# Substitutions in a minibinder against a GCN5-related N-acetyltransferase

The surface covered by this binder, on a GCN5-related N-acetyltransferase from Ktedonobacterales, combined two aromatic patches, an acidic stretch of loop and helix, and strands bearing several glutamates and an arginine. Structures and outcomes alike were computed rather than measured, with each effect drawn from comparing predicted interfaces.

Target sequence: MLDTHTLLRRHLEAVWYFQIPPLTQTHTIVPAPYQPPWHLCIATLQPTNEQLYIWRSDVTPQQGEQLLQHVRQLQAATEVEAVSQGVSASREVALVQTATPTMDLAEARRLARRISPEERHIIATFLPEDVDYFSAPQQQPVFGVVEHDRLVSVAHSSRHTPDACELGIETLPEARRKGYALAATLLWAEAITQEGLLPIYSALASNHASLRLAHCAGYRPFAHALQLTLT

Starting binder, 85 residues: MTEESEKKRQELLKMADELKDEEKARKILKKLIRWKGRHPPEKKKKVESMTIEEMKEGIKDLVRGANLPEMIEKADEIFQKILGE

In silico complex, binder last:
């Protein structure tokens, strides 16, 4: 089992496609020339509540003080929105699979299967504009549910690094609430783990549907990220 | 990031600034979001309702944030395909 700092490092590197040093200090700088869209990411680790600050390398001392002042305002105000003063904020949850899913793998295999990149005719039934995307090697492996010869729910690798893959999941509106996303997600996570890679789950804190799917798939939060951008 | 990839990034940023065709800008932005964006956060404004200036800025943001040479190459491929239509 990876320690929480290593989990966070793997997560951030996959999500933002950068490489950062081990997270051994309270403050870490993302090396140039990487350009995540945020200037500061504050990760709060669970259950310790330890906070780690990850800075974009181009943040000046003056900008850093502006960002930290905004954080103090957010912490002092329970429900006051303070982001309109030149700083925007985004909240994400990072999760790892540590609990038993609500669906076992035998049931998941009855609902979902691997979709090979050569099955372009099936992939076209899902989102025809995205056949090239779902057929590309970077997005593999792809798992999905085929219902009446139509692909209706898809799990794939939206990010793929040598150490980790981030889940991408989409279900057609008419196919929702049938356990299809859960089944595809479980088979995808199994395949990623069998390749020796870390399956990454992250979502905006406001994306309640995604967080519920994560919970059903056995994922539990290990970190919360506050991402701050000077506007 | 290689010197060649960085030169290509600057070329793509210039091409984005020069976009005038709203339909082509929308197609480029949608493809870049699919290929280079993270699962995008819930946005206040859908791509279909963005002005050309909003779309150009979104395109430039995605090009600036491409942290792998392969992402720059894919962005270039998207620009070339759509602008060549």
């Amino acid at each position: 089992m990876l320690d929480t700092h290593t989990l966070l490092r793997r997560h951030l590197e996959a999500v933002w496609y950068f490489q950062i040093p081990p997270l051994t200090q309270t403050h870490t700088i993302v090396p140039a020339p990487y350009q995540p869209p945020w200037h500061l990411c504050i990760a709060t680790l669970q259950p310790t509540n330890e906070q780690l600050y990850i800075w974009r390398s181009d943040v000046t001392p003056q900008q850093g003080e502006q960002l930290l002042q905004h954080v103090r305002q957010l912490q002092a105000a329970t429900e006051v929105e303070a982001v309109s003063q030149g700083v925007s904020a985004s909240r994400e949850v990072a999760l790892v699979q540590t609990a038993t899913p609500t669906m076992d793998l035998a049931e998941a295999r009855r609902l979902a299967r691997r979709i090979s990149p050569e099955e372009r005719h099936i992939i076209a039934t899902f989102l025809p504009e995205d056949v090239d995307y779902f057929s590309a090697p970077q997005q593999q492996p792809v798992f999905g549910v085929v219902e009446h010869d139509r692909l209706v729910s898809v799990a794939h690798s939206s990010r793929h690094t040598p150490d980790a893959c981030e889940l991408g999941i989409e279900t057609l509106p008419e196919a929702r609430r049938k356990g299809y996303a859960l089944a595809a997600t479980l088979l995808w996570a199994e395949a990623i783990t069998q390749e020796g890679l870390l399956p990454i789950y992250s979502a905006l804190a406001s994306n309640h549907a995604s967080l519920r799917l994560a919970h059903c798939a056995g994922y539990r939060p290990f970190a919360h990220a506050l991402q701050l951008t000077l506007t | 990031m290689t010197e060649e990839s960085e030169k290509k990034r600057q070329e793509l940023l210039k091409m984005a600034d020069e976009l005038k065709d709203e339909e082509k800008a929308r197609k480029i932005l949608k493809k870049l979001i699919r290929w280079k964006g993270r699962h995008p956060p819930e946005k206040k404004k859908k791509v279909e309702s963005m002005t050309i200036e909003e779309m150009k800025e979104g395109i430039k943001d995605l090009v600036r944030g491409a942290n792998l040479p392969e992402m720059i190459e894919k962005a270039d491929e998207i620009f070339q395909k759509i602008l060549g239509e």

The binder's second helix lay against target Glu129 to Ala136, and the following loop reached the strands around target Glu92, Arg159 and Glu166. Further along, binder Asn67, Leu68 and Met71 gathered around target Tyr17.

## Design 1: G65S

Binder Gly65, in the fourth helix, only grazed target Gln35. Introducing G65S left predicted binding about where it was. The serine made the same marginal contact, so its hydroxyl apparently found little to do. The starting design remained the running best.

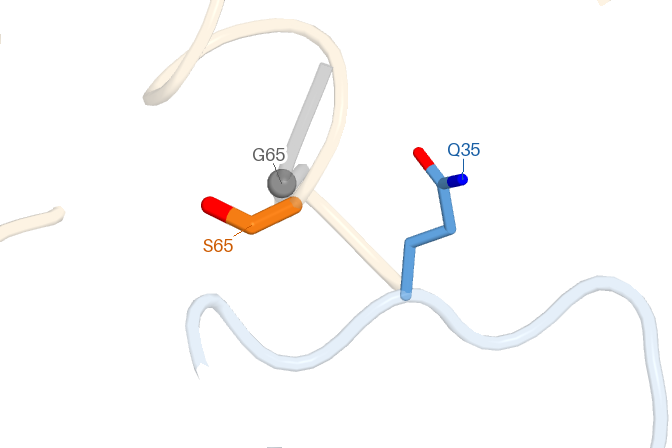
G65S beside target Gln35, with the old residue in gray, the new one in orange and target residues in blue. These views use one predicted model apiece and draw its polar contacts as dashes; the discussion ignores those that don't recur across predictions.

## Design 2: R38W

Binder Arg38, in the loop after the second helix, formed salt bridges with target Glu92 and Glu166 and a hydrogen bond to Ser202. It also lay against target Val15, Trp16 and the similarly charged Arg159. When R38W was modeled, binding appeared essentially unaffected. The binder shifted, and the indole settled on target Trp16 and Pro37. Nonpolar contact and relief from charge repulsion may have offset the lost salt bridges. The substitution was not kept.

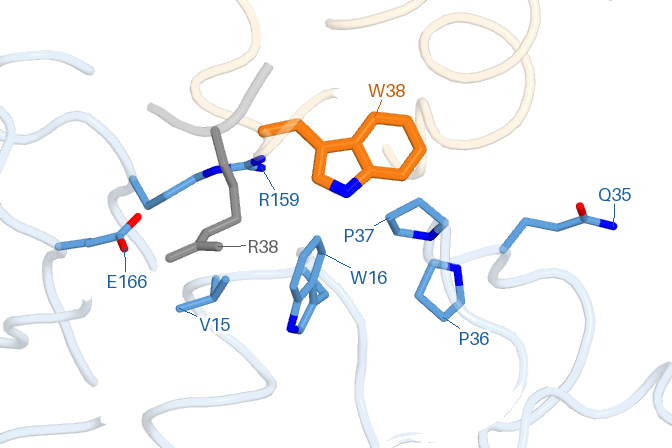
R38W with target Val15, Trp16, Pro37, Arg159 and Glu166.

## Design 3: N67R

Binder Asn67, a loop residue, hydrogen-bonded to the backbone of target Trp16 and rested against Tyr17 and Tyr34. Given N67R, predicted binding dropped sharply. The arginine lay on target Gln35, near the positive charge of target Arg56. The binder moved, and its Lys81 paired with target Asp132, which binder Trp35 no longer touched. A long cation probably could not replace a short amide fitted to the target's backbone.

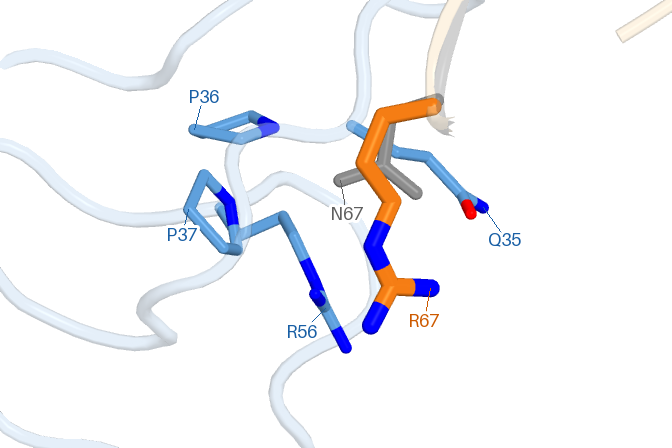
N67R with target Gln35, Pro36, Pro37 and Arg56, the old binder superimposed on the new pose.

## Design 4: R38N

R38N put a small amide in place of the binder arginine that bridged target Glu92 and Glu166. In a word, the prediction was neutral, and the running best stood. The asparagine held no steady contact, but in a shifted pose binder His39 took over the packing against target Val15 and Trp16, which may have compensated.

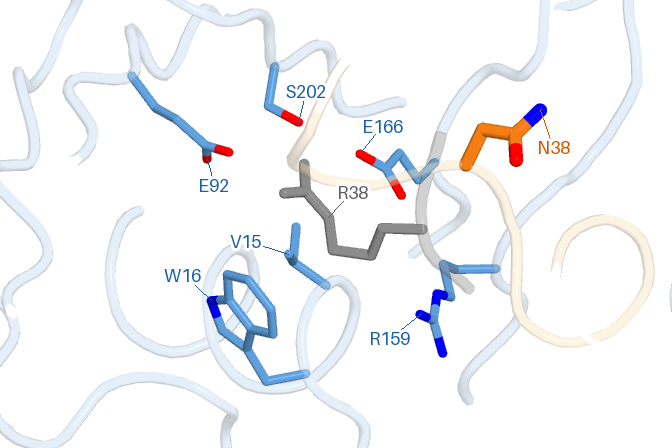
R38N with target Val15, Trp16, Glu92, Arg159, Glu166 and Ser202.

## Design 5: R38A

R38A cut the same arginine back to a methyl group, removing its reach to the target's glutamates and Ser202. The computed effect on binding was close to nil, so arginine stayed. Alanine only brushed target Ser158 and Gly168, while the binder moved and its His39 met target Val15 and Trp16 and hydrogen-bonded to Glu92. The loop seemed to have more than one way to sit.

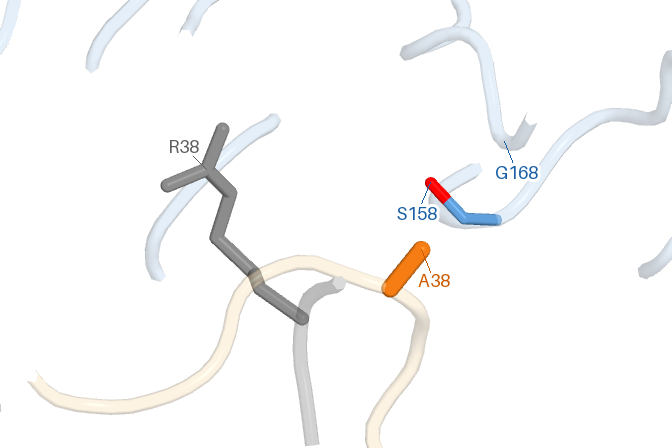
R38A with target Ser158 and Gly168, the old binder superimposed on the new pose.

## Design 6: R34H

Binder Arg34, in the second helix, lay along target Asp130, Tyr133 and Phe134 and formed salt bridges with Asp130 and Glu170. Introducing R34H was predicted to lower binding greatly. The binder could not be placed reliably, so no new contacts could be read. Histidine, shorter and mostly uncharged, presumably could not span the two carboxylates.

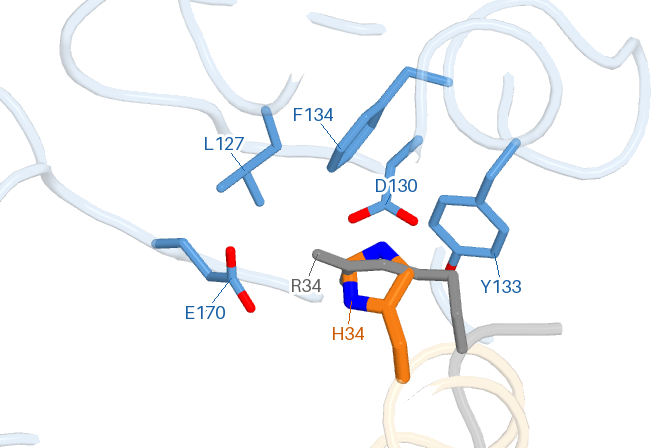
R34H with target Leu127, Asp130, Tyr133, Phe134 and Glu170.

## Design 7: P41A

Binder Pro41, in the third helix, rested on target Leu204. Modeling P41A appeared to enhance binding greatly, and this design became the running best. The alanine itself hardly reached target Glu170, but the pose changed, and binder His39 gained a hydrogen bond to target Glu92 and packing against Glu92 and Ala203. The benefit was probably indirect: removing the rigid proline ring may have let the neighboring loop seat against the strands.

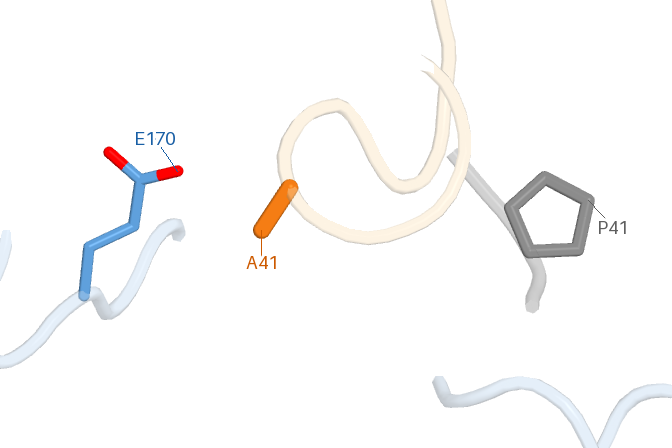
P41A with target Glu170, the old binder superimposed on the new pose.

## Design 8: G65S

With P41A in place, binder Gly65 lightly touched target Trp16 and Gln35. Given G65S, predicted binding stayed roughly level, and glycine was retained. Serine skimmed target Gln35, Pro36 and Pro37, while binder Arg38 lost its hydrogen bond to target Ser202. Position 65 again looked peripheral.

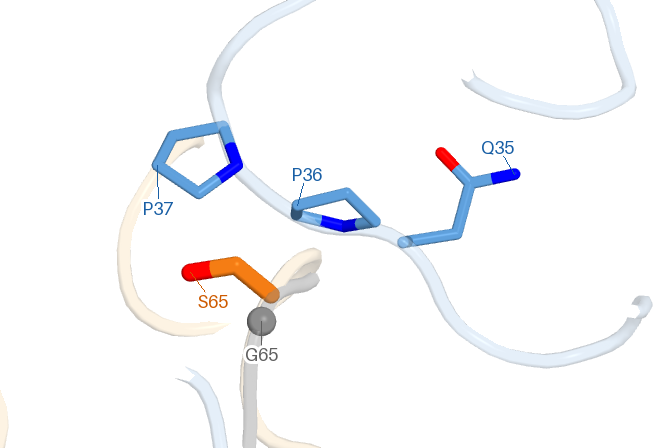
G65S with target Gln35, Pro36 and Pro37.

## Design 9: R34A

Binder Arg34 still linked target Asp130 and Glu170 and lay against Tyr133 and Phe134. The computed verdict on R34A was, in a word, worse. Alanine made only glancing contact with target Asp130 and Tyr133. Binder Trp35 also lost target Ala136, and binder Lys44 lost its salt bridge to target Asp130. Together with the histidine result, this suggested a need for arginine's length and charge.

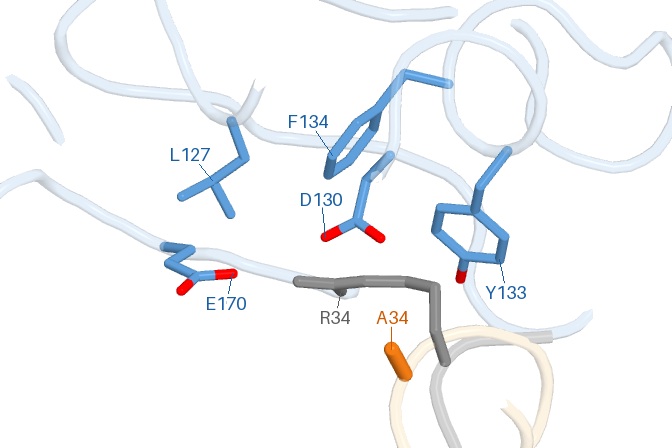
R34A with target Leu127, Asp130, Tyr133, Phe134 and Glu170.

## Design 10: R38I

In the running best, binder Arg38 held target Glu92, Glu166 and Ser202 and leaned on Val15 and Trp16. The predicted effect of R38I was strongly unfavorable. Isoleucine touched only target Pro37, the binder shifted, and its His39 lost target Glu92 and Ala203. The arrangement reached with P41A may have depended on arginine in a way the starting pose had not, although different replacements were tried in the two backgrounds.

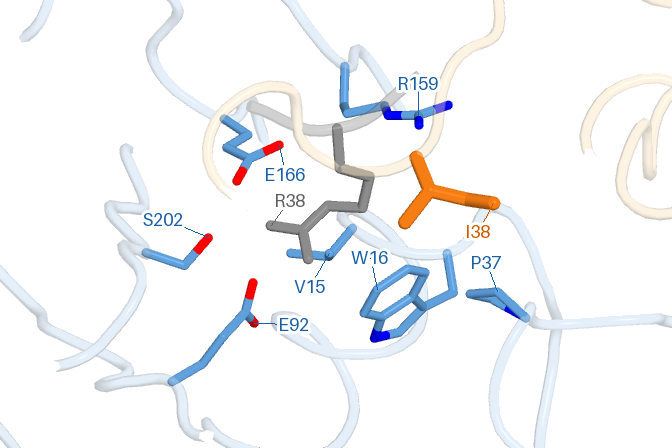
R38I with target Val15, Trp16, Pro37, Glu92, Arg159, Glu166 and Ser202.

## Design 11: R38E

R38E reversed the charge of the binder residue paired with target Glu92 and Glu166. Introducing it lowered predicted binding steeply. Glutamate kept only the contact with target Trp16, and binder Asn67 traded a hydrogen bond to the backbone of target Tyr17 for one to that of Gln35. The acidic site likely disfavored another carboxylate, even with target Arg159 nearby.

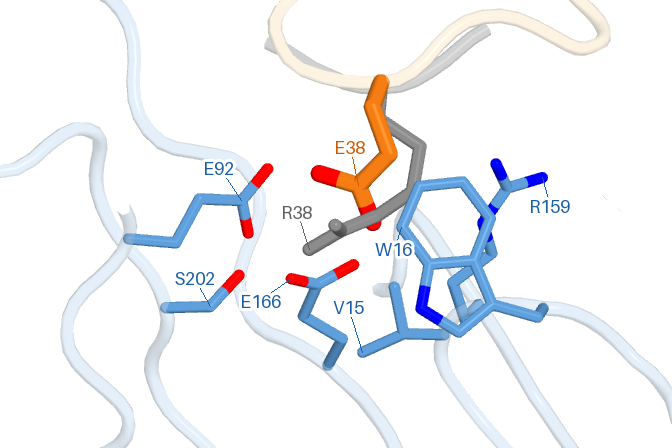
R38E with target Val15, Trp16, Glu92, Arg159, Glu166 and Ser202.

## Design 12: G37N

Binder Gly37, in the same loop, hydrogen-bonded through its backbone to target Arg159. As modeled, G37N appeared to impair binding. Asparagine hydrogen-bonded to target Tyr133 and His156 and lay against Tyr133 and Ser158, but the Arg159 bond disappeared, as did the one from binder Glu42 to target Asn207. Glycine's small size and backbone freedom may have mattered more than the added contacts.

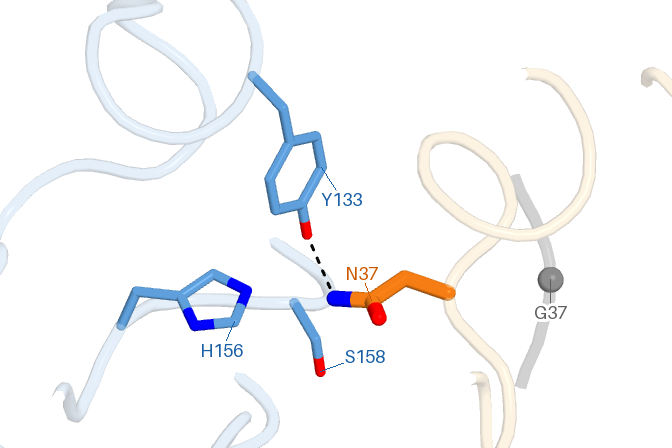
G37N with target Tyr133, His156 and Ser158.

## Design 13: E42I

Binder Glu42, in the third helix, lay on target Leu204 and hydrogen-bonded to Asn207. Given E42I, computed binding fell a long way. Isoleucine found no lasting partner. Binder His39 left target Glu92 and Ala203 and, along with binder Pro40, met target Pro37. The glutamate's polar tip had probably helped hold this segment in position.

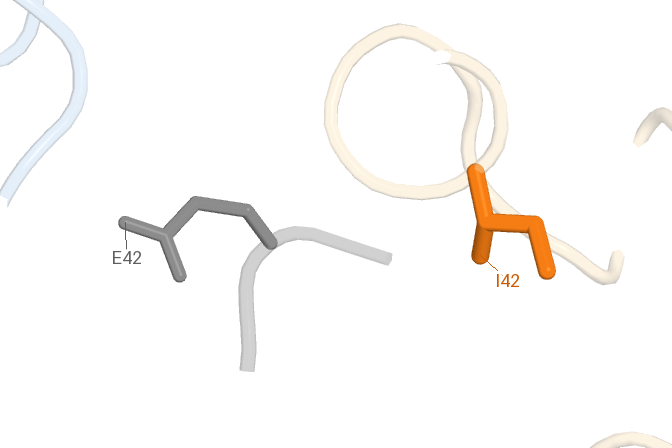
E42I, with the old binder superimposed on the new pose and no target residue near enough to draw.

## Design 14: K36L

Binder Lys36, at the end of the second helix, made a backbone hydrogen bond to target Arg159. Summed up in a word, the prediction for K36L was better, and it joined P41A in the running best. Leucine kept the backbone bond, and binder Arg38 regained the packing against target Arg159 seen in the starting design. Removing a positive charge near that arginine may have helped, though leucine made no new contact to explain the gain.

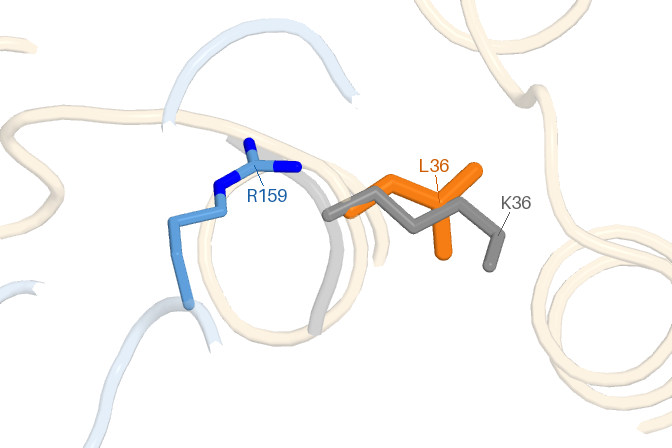
K36L with target Arg159.

## Design 15: R64Q

Binder Arg64, in the fourth helix, rested against target Gln35. The predicted effect of R64Q on binding was negligible, and it was not carried forward. Glutamine preserved the contact and added a hydrogen bond to Gln35, perhaps worth little because water could satisfy both amides equally well.

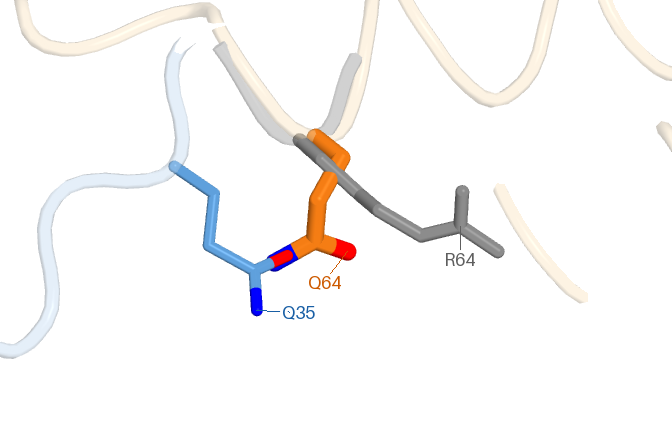
R64Q with target Gln35.

## The final design and what the target wants

The best design overall carried K36L+P41A. It was predicted to bind far better than the start, and its interface was modeled with confidence.

Final sequence: MTEESEKKRQELLKMADELKDEEKARKILKKLIRWLGRHPAEKKKKVESMTIEEMKEGIKDLVRGANLPEMIEKADEIFQKILGE

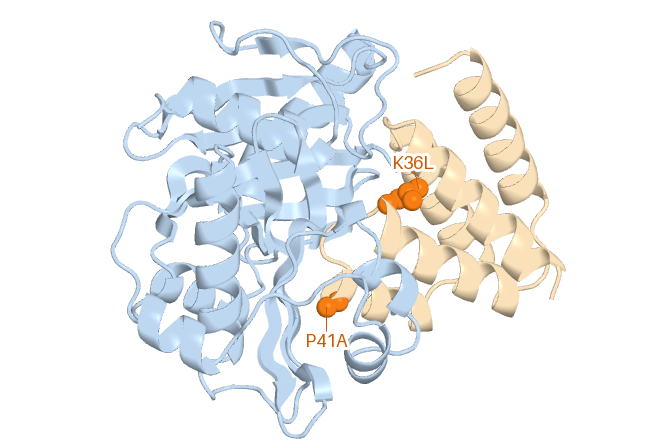
The final complex, with the target in pale blue, the binder in pale orange and the K36L+P41A side chains as orange spheres.

The predictions favored arginine at binder position 34, spanning target Asp130 and Glu170, and, once Ala41 was present, another at 38 for target Glu92 and Glu166. Around these they favored leucine over lysine at 36, glycine at 37, alanine over proline at 41, and glutamate at 42 to reach target Asn207. Contact from binder His39 to target Glu92 and Ala203 appeared with the largest gain and vanished in two large losses. At the other aromatic patch, they preferred the short amide of binder Asn67 against the backbone of target Trp16 and Tyr17.

Binder Trp35 on target Tyr133, and binder Leu68 and Met71 on target Tyr17, supplied nonpolar packing but were never varied. The substitutions tried at binder positions 64 and 65 made little difference. The predictions argued against shortening binder Arg34, placing isoleucine or glutamate at 38 alongside Ala41, and introducing asparagine at 37, isoleucine at 42 or arginine at 67.